The nanobody in this design run covered a patch of β-strands, bordered by loops and bits of helix, on a HIRAN protein from Candidatus Competibacteraceae (the sequence may be a single domain of it). That surface mixed charged side chains with nonpolar ones. All structures and binding effects described here came from a prediction model, and none was measured at the bench.

Target sequence: MQPTRRLLLQWLPSLPLLGALARPALAQPTPRKLLMNQFRVAGLAYYDAKTVIHRMQAGDPLRLVAEPTNPHDEFAVEIWHGEHKLGYVPRSDNRHLSRLLRQGATLAGEVWEADPDATVWERVRAKIYLIV

Starting nanobody: QVQLQESGGGLVQAGGSLRLSCAASGTTGDVYFMGWYRQAPGKQREWVAGIYSNGYTTYADFVKGRFTISRDNAKNTVFLQMNSLKPEDTAVYYCNREDEGVKPSLWPWGKGTQVTVSS

A model of the two together, with the target as the first chain:
């Protein structure tokens, strides 16, 4: 179990309290958003994108689910919009994302572009951020 | 089985405020994401705001700083503070909770709470 980047409270002996280098008791770091990847979602024609494409908006959250049991690619990562599977992270982008997810990193996916008028393979583009 | 209970909806005049709550019970894993969604009459459900396990918050563009998502320390309850409400915010509001390692299709929606904003 990994307690997701939480800082621990540290108490020091009395002398450091006199040294003018006071340490903040506990500061919860403000989460930061680091862009990792941008891509077209792979496999859109095979899953549920047609069900949701007309209500999909830029900025909508996308969920990433590592699929290490995938018989064709141990680094496969599923992409979901709500309860609807859209497809996968492309193989060119999936290895490090899979490894991060499987070690408990917080990855935030977002719809970058959703275009119902594009060809079925090109309708959804995503941005993936690491939240630290 | 996870159960979600939304509350705090009601009738309010434009410009007013409401605070929604969502309590989750029956969870078996660590939270990954908690979110608020809404569905207006004749429209499809849309995402409003979300909070990740590490506290990062994200918002749909249409809220424009009017709504604030937060949660309790135990991560069992998520809140949505809604200020400067507009008639366009009238909808049934739903929460959702997603735990690590659980596929999204396995999470049921709650019954929602009605928010009605009069002009």
């Amino acid at each position: 179990m990994q307690p997701t980047r939480r800082l621990l409270l540290q108490w020091l002996p009395s002398l450091p309290l006199l040294g003018a280098l006071a340490r903040p008791a506990l500061a919860q770091p403000t989460p930061r958003k680091l862009l990792m990847n941008q891509f077209r979602v792979a496999g859109l024609a095979y899953y549920d994108a047609k069900t949701v494409i007309h209500r999909m908006q830029a900025g909508d959250p996308l969920r990433l689910v590592a699929e290490p049991t995938n018989p064709h690619d141990e680094f496969a990562v599923e992409i979901w919009h709500g309860e609807h599977k859209l497809g996968y992270v492309p193989r060119s982008d999936n290895r490090h994302l899979s490894r991060l997810l499987r070690q408990g990193a917080t990855l935030a996916g977002e719809v970058w572009e959703a275009d119902p008028d594009a060809t079925v393979w090109e309708r959804v583009r995503a941005k993936i951020y690491l939240i630290v | 089985q996870v159960q979600l209970q939304e509350s705090g909806g009601g009738l309010v005049q434009a410009g007013g405020s409401l605070r929604l709550s969502c309590a989750a019970s029956g969870t078996t894993g660590d939270v990954y994401f908690m979110g608020w969604y809404r569905q207006a009459p004749g429209k499809q459900r849309e995402w409003v705001a979300g909070i990740y396990s590490n506290g990062y918050t994200t918002y749909a563009d249409f809220v424009k700083g009017r709504f604030t998502i937060s949660r309790d320390n135990a991560k069992n309850t998520v809140f949505l503070q809604m200020n400067s409400l507009k008639p366009e915010d009238t909808a049934v509001y739903y929460c959702n909770r997603e735990d690590e390692g659980v596929k999204p299709s396995l999470w049921p929606w709650g019954k929602g709470t009605q928010v009605t904003v009069s002009s």

Residues are numbered sequentially along each chain, without an antibody numbering scheme. A script chose the mutations, and each candidate was compared with its parent, the best design up to that point.

## Candidate 1: Y52L, N54Q, E100L

In the binder's CDR2, Tyr52 lay against target Thr106 and Ala108, while Asn54 touched Thr106 and Ile131 and hydrogen-bonded to the latter's backbone. Glu100 in CDR3 had no steady partner. The candidate was predicted to bind far more weakly. The model could not place it reliably, and no single mutation could be blamed.

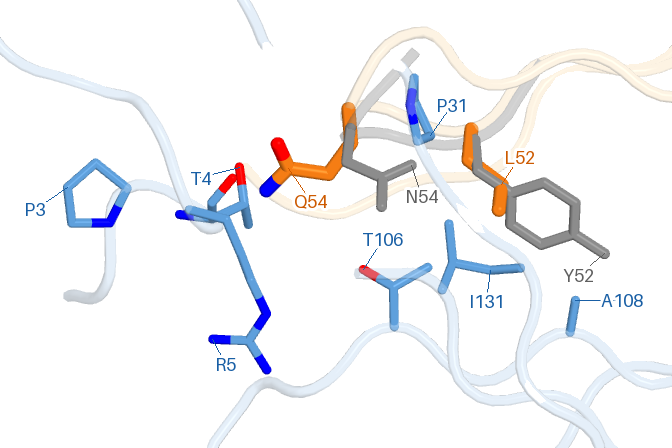
N54Q and Y52L near target Thr106, Ala108 and Ile131, with old side chains gray, new ones orange and target residues blue. Each close-up shows one of several predicted models, with close polar atoms joined by dashes; only those that persist from model to model count as bonds in the text.

## Candidate 2: Y52T, Y56W, E100S

Binder Tyr52 and Glu100 changed again, along with CDR2's Tyr56, which touched target Pro31, Lys33 and Ile131 and hydrogen-bonded to the lysine. By the score, the result was far inferior. Its position on the target was uncertain, perhaps because both tyrosine contacts had been altered at once.

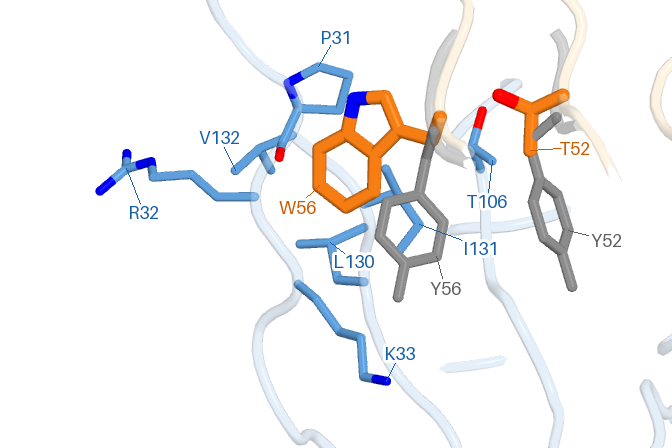
Y52T and Y56W near target Pro31, Lys33, Thr106 and Ile131.

## Candidate 3: D30W, Y32D, T58N

In CDR1, Asp30 made no steady contact, while Tyr32 rested on target Arg63 and hydrogen-bonded to the backbone of Leu107. CDR2's Thr58 only grazed target Glu110. This was expected to be a much weaker binder. No dependable pose emerged, and Tyr32 had the most contact to lose.

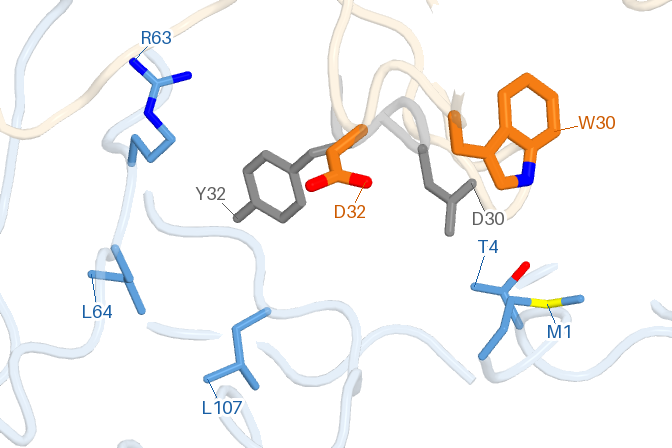
Y32D and D30W near target Arg63, Leu64 and Leu107.

## Candidate 4: Y32D

Here only binder Tyr32 changed, the partner of target Arg63 and Leu107. Predicted binding was far weaker, with no reliable pose, so this mutation could have accounted for the previous result. Aspartate probably could neither reach the backbone nor cover the same surface, and its charge may have been costly to bury.

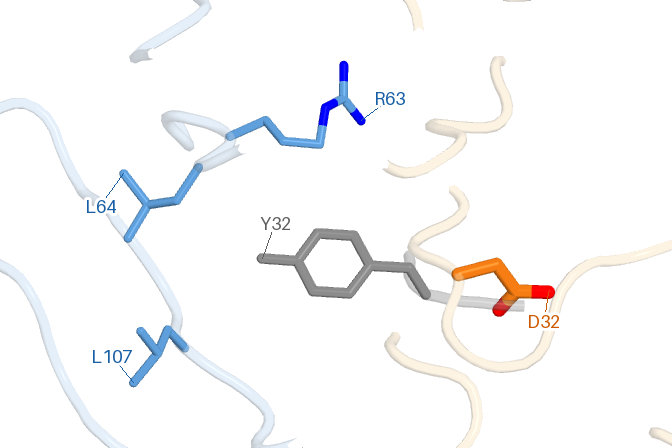
Y32D near target Arg63, Leu64 and Leu107.

## Candidate 5: Y56H

Histidine replaced the binder tyrosine lying across target Pro31, Lys33 and Ile131. The score rated the candidate far inferior. The model found no convincing placement, suggesting that a smaller, more polar ring suited this largely nonpolar patch poorly.

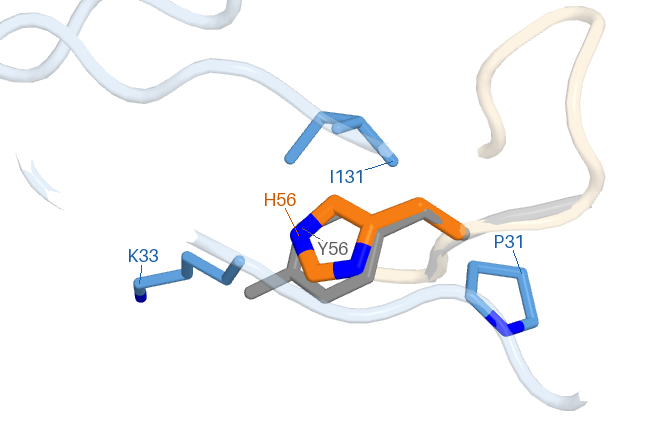
Y56H near target Pro31, Lys33 and Ile131.

## Candidate 6: P104I

Pro104 in the binder's CDR3 nestled against target Arg63 and Trp80. With isoleucine there, the nanobody was predicted to bind much more weakly. Its pose became uncertain. Proline restricts the backbone, so it may have held the loop in a shape that fitted.

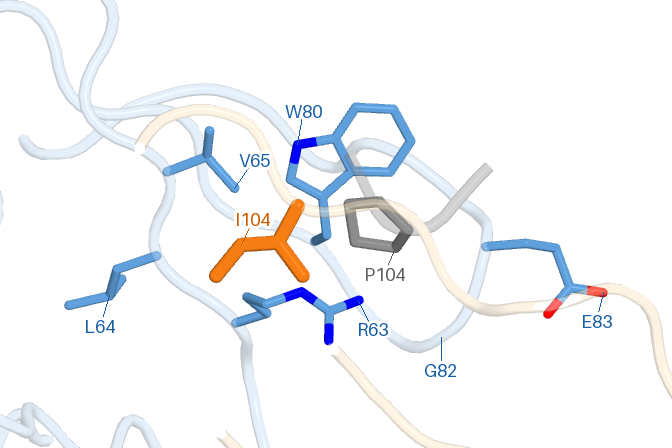
P104I near target Arg63, Val65 and Trp80.

## Candidate 7: P104Y

The same proline, beside target Arg63 and Trp80, became tyrosine. A far weaker binder was expected. Aromatic rings can stack on both arginine and tryptophan, but no trustworthy complex appeared, possibly because space or loop shape ruled that out.

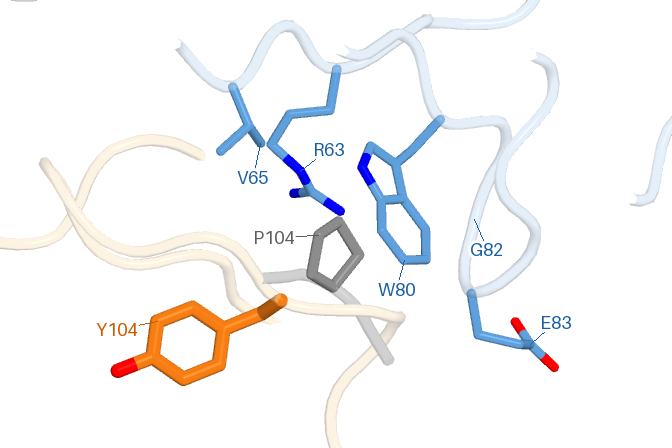
P104Y near target Arg63, Trp80 and Glu83.

## Candidate 8: Y56W, P104F, S105T

These mutations altered binder Tyr56, next to target Pro31, Lys33 and Ile131, Pro104, next to Arg63 and Trp80, and Ser105, which also touched Trp80. The candidate was far inferior by the score. It had no settled pose, and the three effects could not be separated.

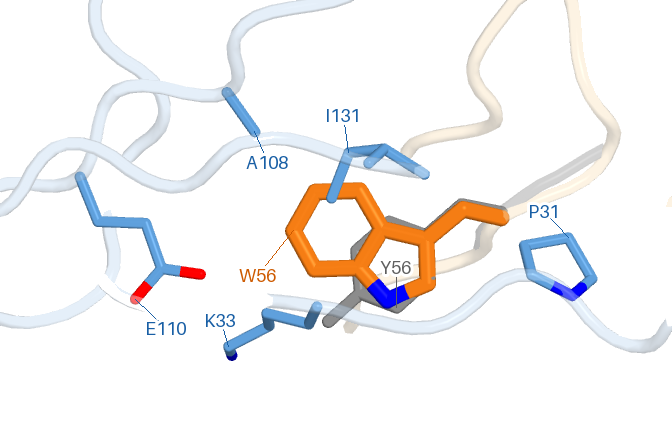
Y56W near target Pro31, Lys33 and Ile131.

## Candidate 9: P104L

Leucine took the place of binder Pro104 against target Arg63 and Trp80. Binding was predicted to be much weaker. The pose was again unreliable, suggesting that a hydrophobic side chain could not stand in for proline's compact, rigid ring.

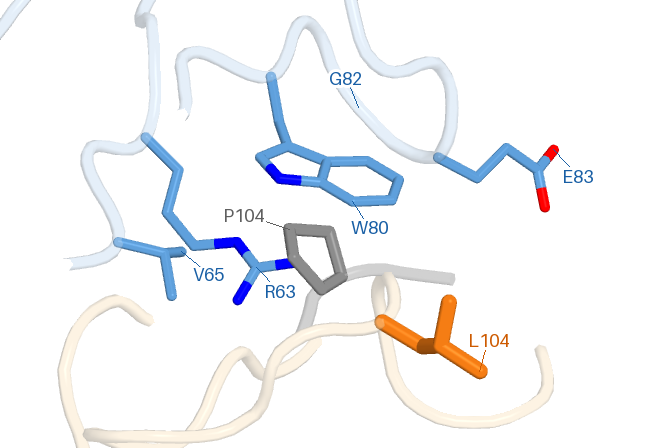
P104L near target Arg63, Val65 and Trp80.

## Candidate 10: N54L, P104A, S105L

Binder Asn54 had contacted target Thr106 and Ile131, Pro104 had met Arg63 and Trp80, and Ser105 had touched Trp80. This combination was expected to be a far weaker binder. It could not be placed with confidence. That fitted a need for proline, although the other mutations prevented a clean test of alanine.

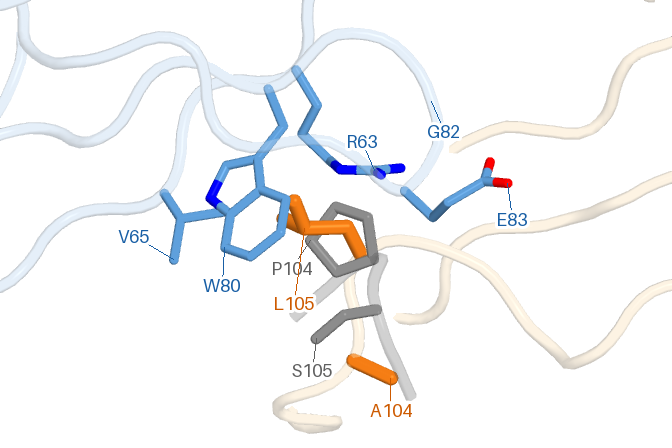
P104A and S105L near target Arg63, Trp80 and Glu83.

## Candidate 11: E100R, G101N

Neither Glu100 nor Gly101 in the binder's CDR3 contacted the target steadily. The candidate was predicted to bind more tightly and became the parent. Arg100 hydrogen-bonded to the backbone of target Ala105, while Asn101 had no steady partner. Arginine's reach and ability to donate hydrogen bonds offered a likely reason, though replacing glycine may also have stiffened the loop.

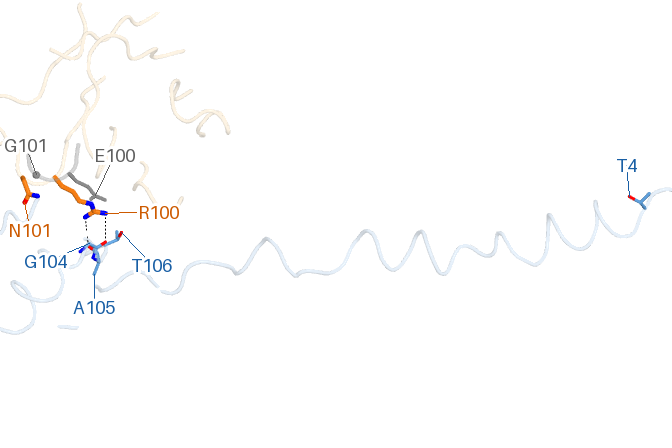
E100R and G101N near target Gly104, Ala105 and Thr106.

## Candidate 12: W107D

Trp107, further along the binder's CDR3, had no lasting contact with the target. The aspartate version was far superior by the score and was carried forward. Asp107 made no steady contact either, but neighboring Pro108 now rested on target Glu83. The contacts hardly explained so large a gain; removing the bulky ring may have let the loop settle differently.

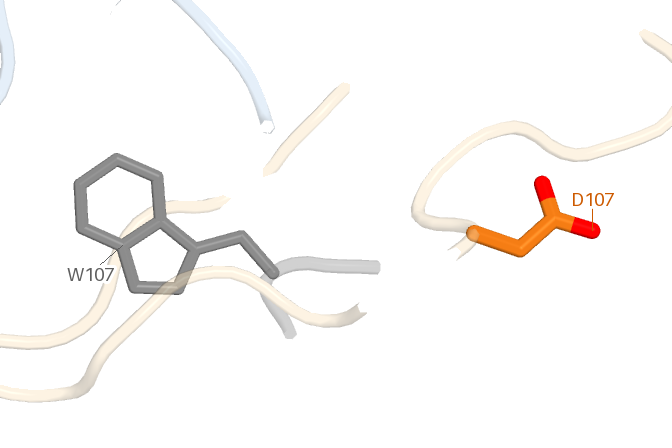
W107D, with no target residue close enough to be drawn.

## Candidate 13: Y32V

In this parent, binder Tyr32 lay on target Thr106 and still hydrogen-bonded to the Leu107 backbone. Valine left predicted binding about the same, and the parent stayed. Val32 made no steady contact, while binder Asn54 moved from Thr106 to Ile131, touching it and hydrogen-bonding to its backbone. That may have compensated. The contrast with Y32D could reflect either valine's lack of charge or the altered CDR3.

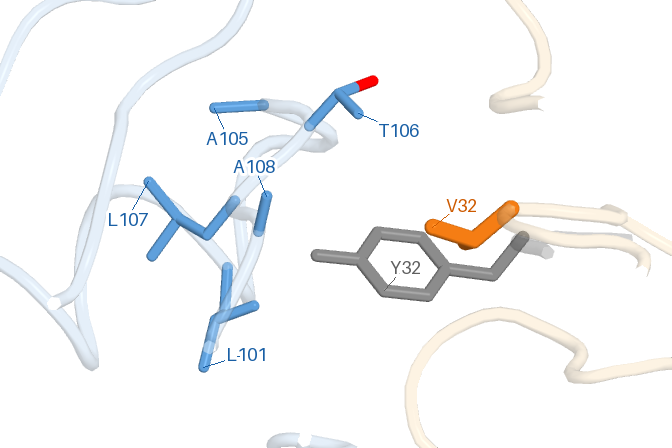
Y32V near target Thr106, Leu107 and Ala108.

## Candidate 14: E98Q, K103R, L106S

In CDR3, Glu98 leaned on target Arg63, though its initial salt bridge had already gone. Lys103 formed a salt bridge with target Glu78 and lay against Trp80, while Leu106 brushed Glu83. The candidate was expected to be a stronger binder and became the parent.

Gln98 and Ser106 kept similar contacts, and a hydrogen bond from binder Glu46 to target Gln57 disappeared. Arg103 formed salt bridges with both Glu67 and Glu78 and lay against Glu78 and Trp80. Its broad, flat charged group plausibly suited two carboxylates beside an aromatic ring, but K103R was never tested alone.

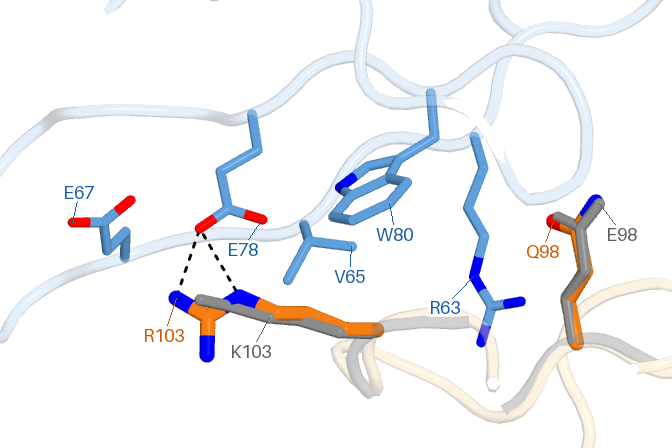
K103R and E98Q near target Arg63, Glu67, Glu78 and Trp80.

## Candidate 15: Y52F, V102W, S106R

Binder Tyr52 sat on target Thr106 and Ala108, Val102 made a backbone hydrogen bond with Arg63, and Ser106 skimmed Glu83. These mutations were predicted to weaken binding greatly and were dropped.

The pose shifted. Phe52 kept its partners, Arg106 had none, and Trp102 traded the hydrogen bond for contact with Arg63 and Trp80. Binder Tyr32 regained Arg63, but Asn101 lost a hydrogen bond to the target's Ala66 backbone, and Arg103 lost its Glu67 salt bridge and its packing against Glu78. The tryptophan may have displaced CDR3, although its effect was not isolated.

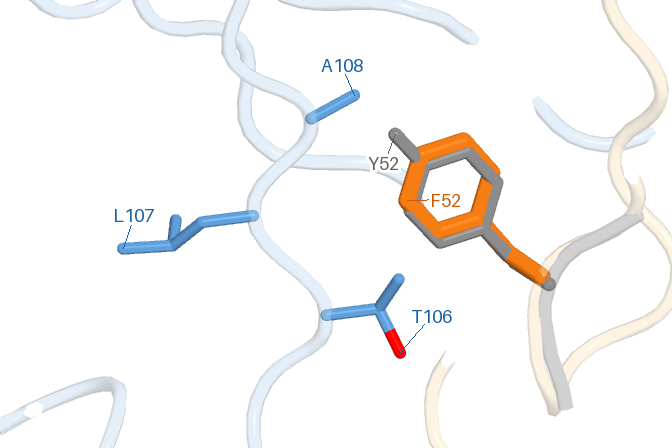
Y52F near target Thr106, Leu107 and Ala108.

## Candidate 16: Y32I, Y56L

Binder Tyr32 contacted target Thr106 and the Leu107 backbone, while Tyr56 covered Pro31 and Ile131. The score was essentially unchanged, so the parent was kept. Ile32 retained only Thr106, and Leu56 touched Pro31 and Lys33. Binder Tyr52 and Asn54 left Thr106 for Ile131 and Val132, respectively, with Asn54 hydrogen-bonding to the valine's backbone. Arg103 lost its Glu67 salt bridge. Gains and losses apparently balanced.

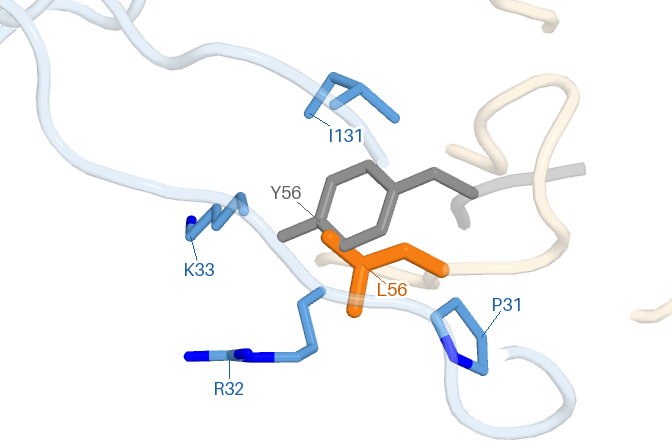
Y56L near target Pro31, Lys33 and Ile131.

## Candidate 17: Y56I

Isoleucine replaced binder Tyr56 over target Pro31 and Ile131. The nanobody was predicted to bind more weakly, and the parent remained. Ile56 touched Pro31, Arg32 and Lys33. Binder Tyr52 and Asn54 again slid off Thr106 toward the target's C-terminus, and Tyr32 lost its hydrogen bond to Leu107. Isoleucine's branching near the backbone may have fitted less well than leucine, though leucine had been tested only alongside Y32I.

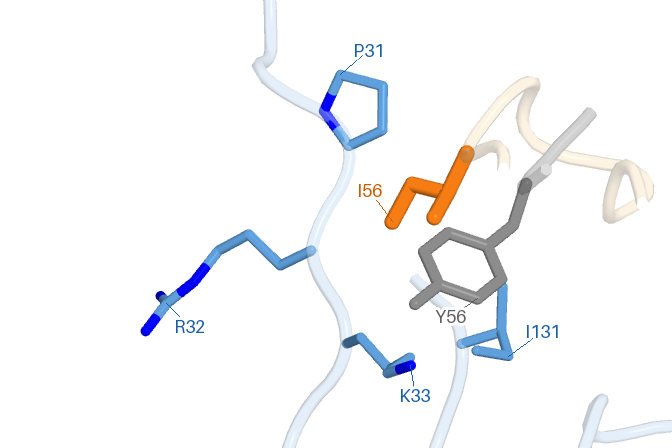
Y56I near target Pro31, Arg32, Lys33 and Ile131.

## The resulting design and the target's preferences

Candidate 14 was the best overall, carrying E98Q, E100R, G101N, K103R, L106S and W107D, all in CDR3. Its interface was modelled with confidence, and it was expected to be a far stronger binder than the starting nanobody.

Final nanobody: QVQLQESGGGLVQAGGSLRLSCAASGTTGDVYFMGWYRQAPGKQREWVAGIYSNGYTTYADFVKGRFTISRDNAKNTVFLQMNSLKPEDTAVYYCNRQDRNVRPSSDPWGKGTQVTVSS

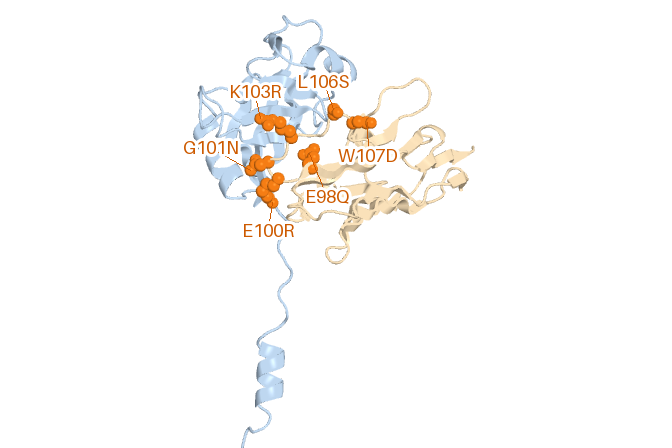
The final complex, with the target pale blue, the binder pale orange and side chains that differ from the start as orange spheres.

The predictions favored a CDR3 with proline at 104, against target Arg63, Trp80 and Glu83, and arginine at 103, reaching Glu67 and Glu78. They also favored hydrogen-bond donors facing the target's backbone: Arg100 at Gly104 and Ala105, and Asn101 at Ala66. Both arginines and the asparagine arrived with other mutations, so their individual worth remained uncertain. The clearest single gain came from aspartate in place of tryptophan at 107, away from direct contact.

Outside CDR3, the favored design kept Tyr52 and Asn54 at target Thr106 and Tyr56 over Pro31 and Ile131. Binder Phe33 and Trp47 lay on Pro61, Gln44 on Arg55 and Trp109 on Glu83, though none of those four was varied. Position 32 tolerated an uncharged, nonpolar replacement once CDR3 had changed. The predictions argued against replacing Pro104, against aspartate at 32, against histidine or isoleucine at 56 and, more tentatively, against a bulky residue at 102.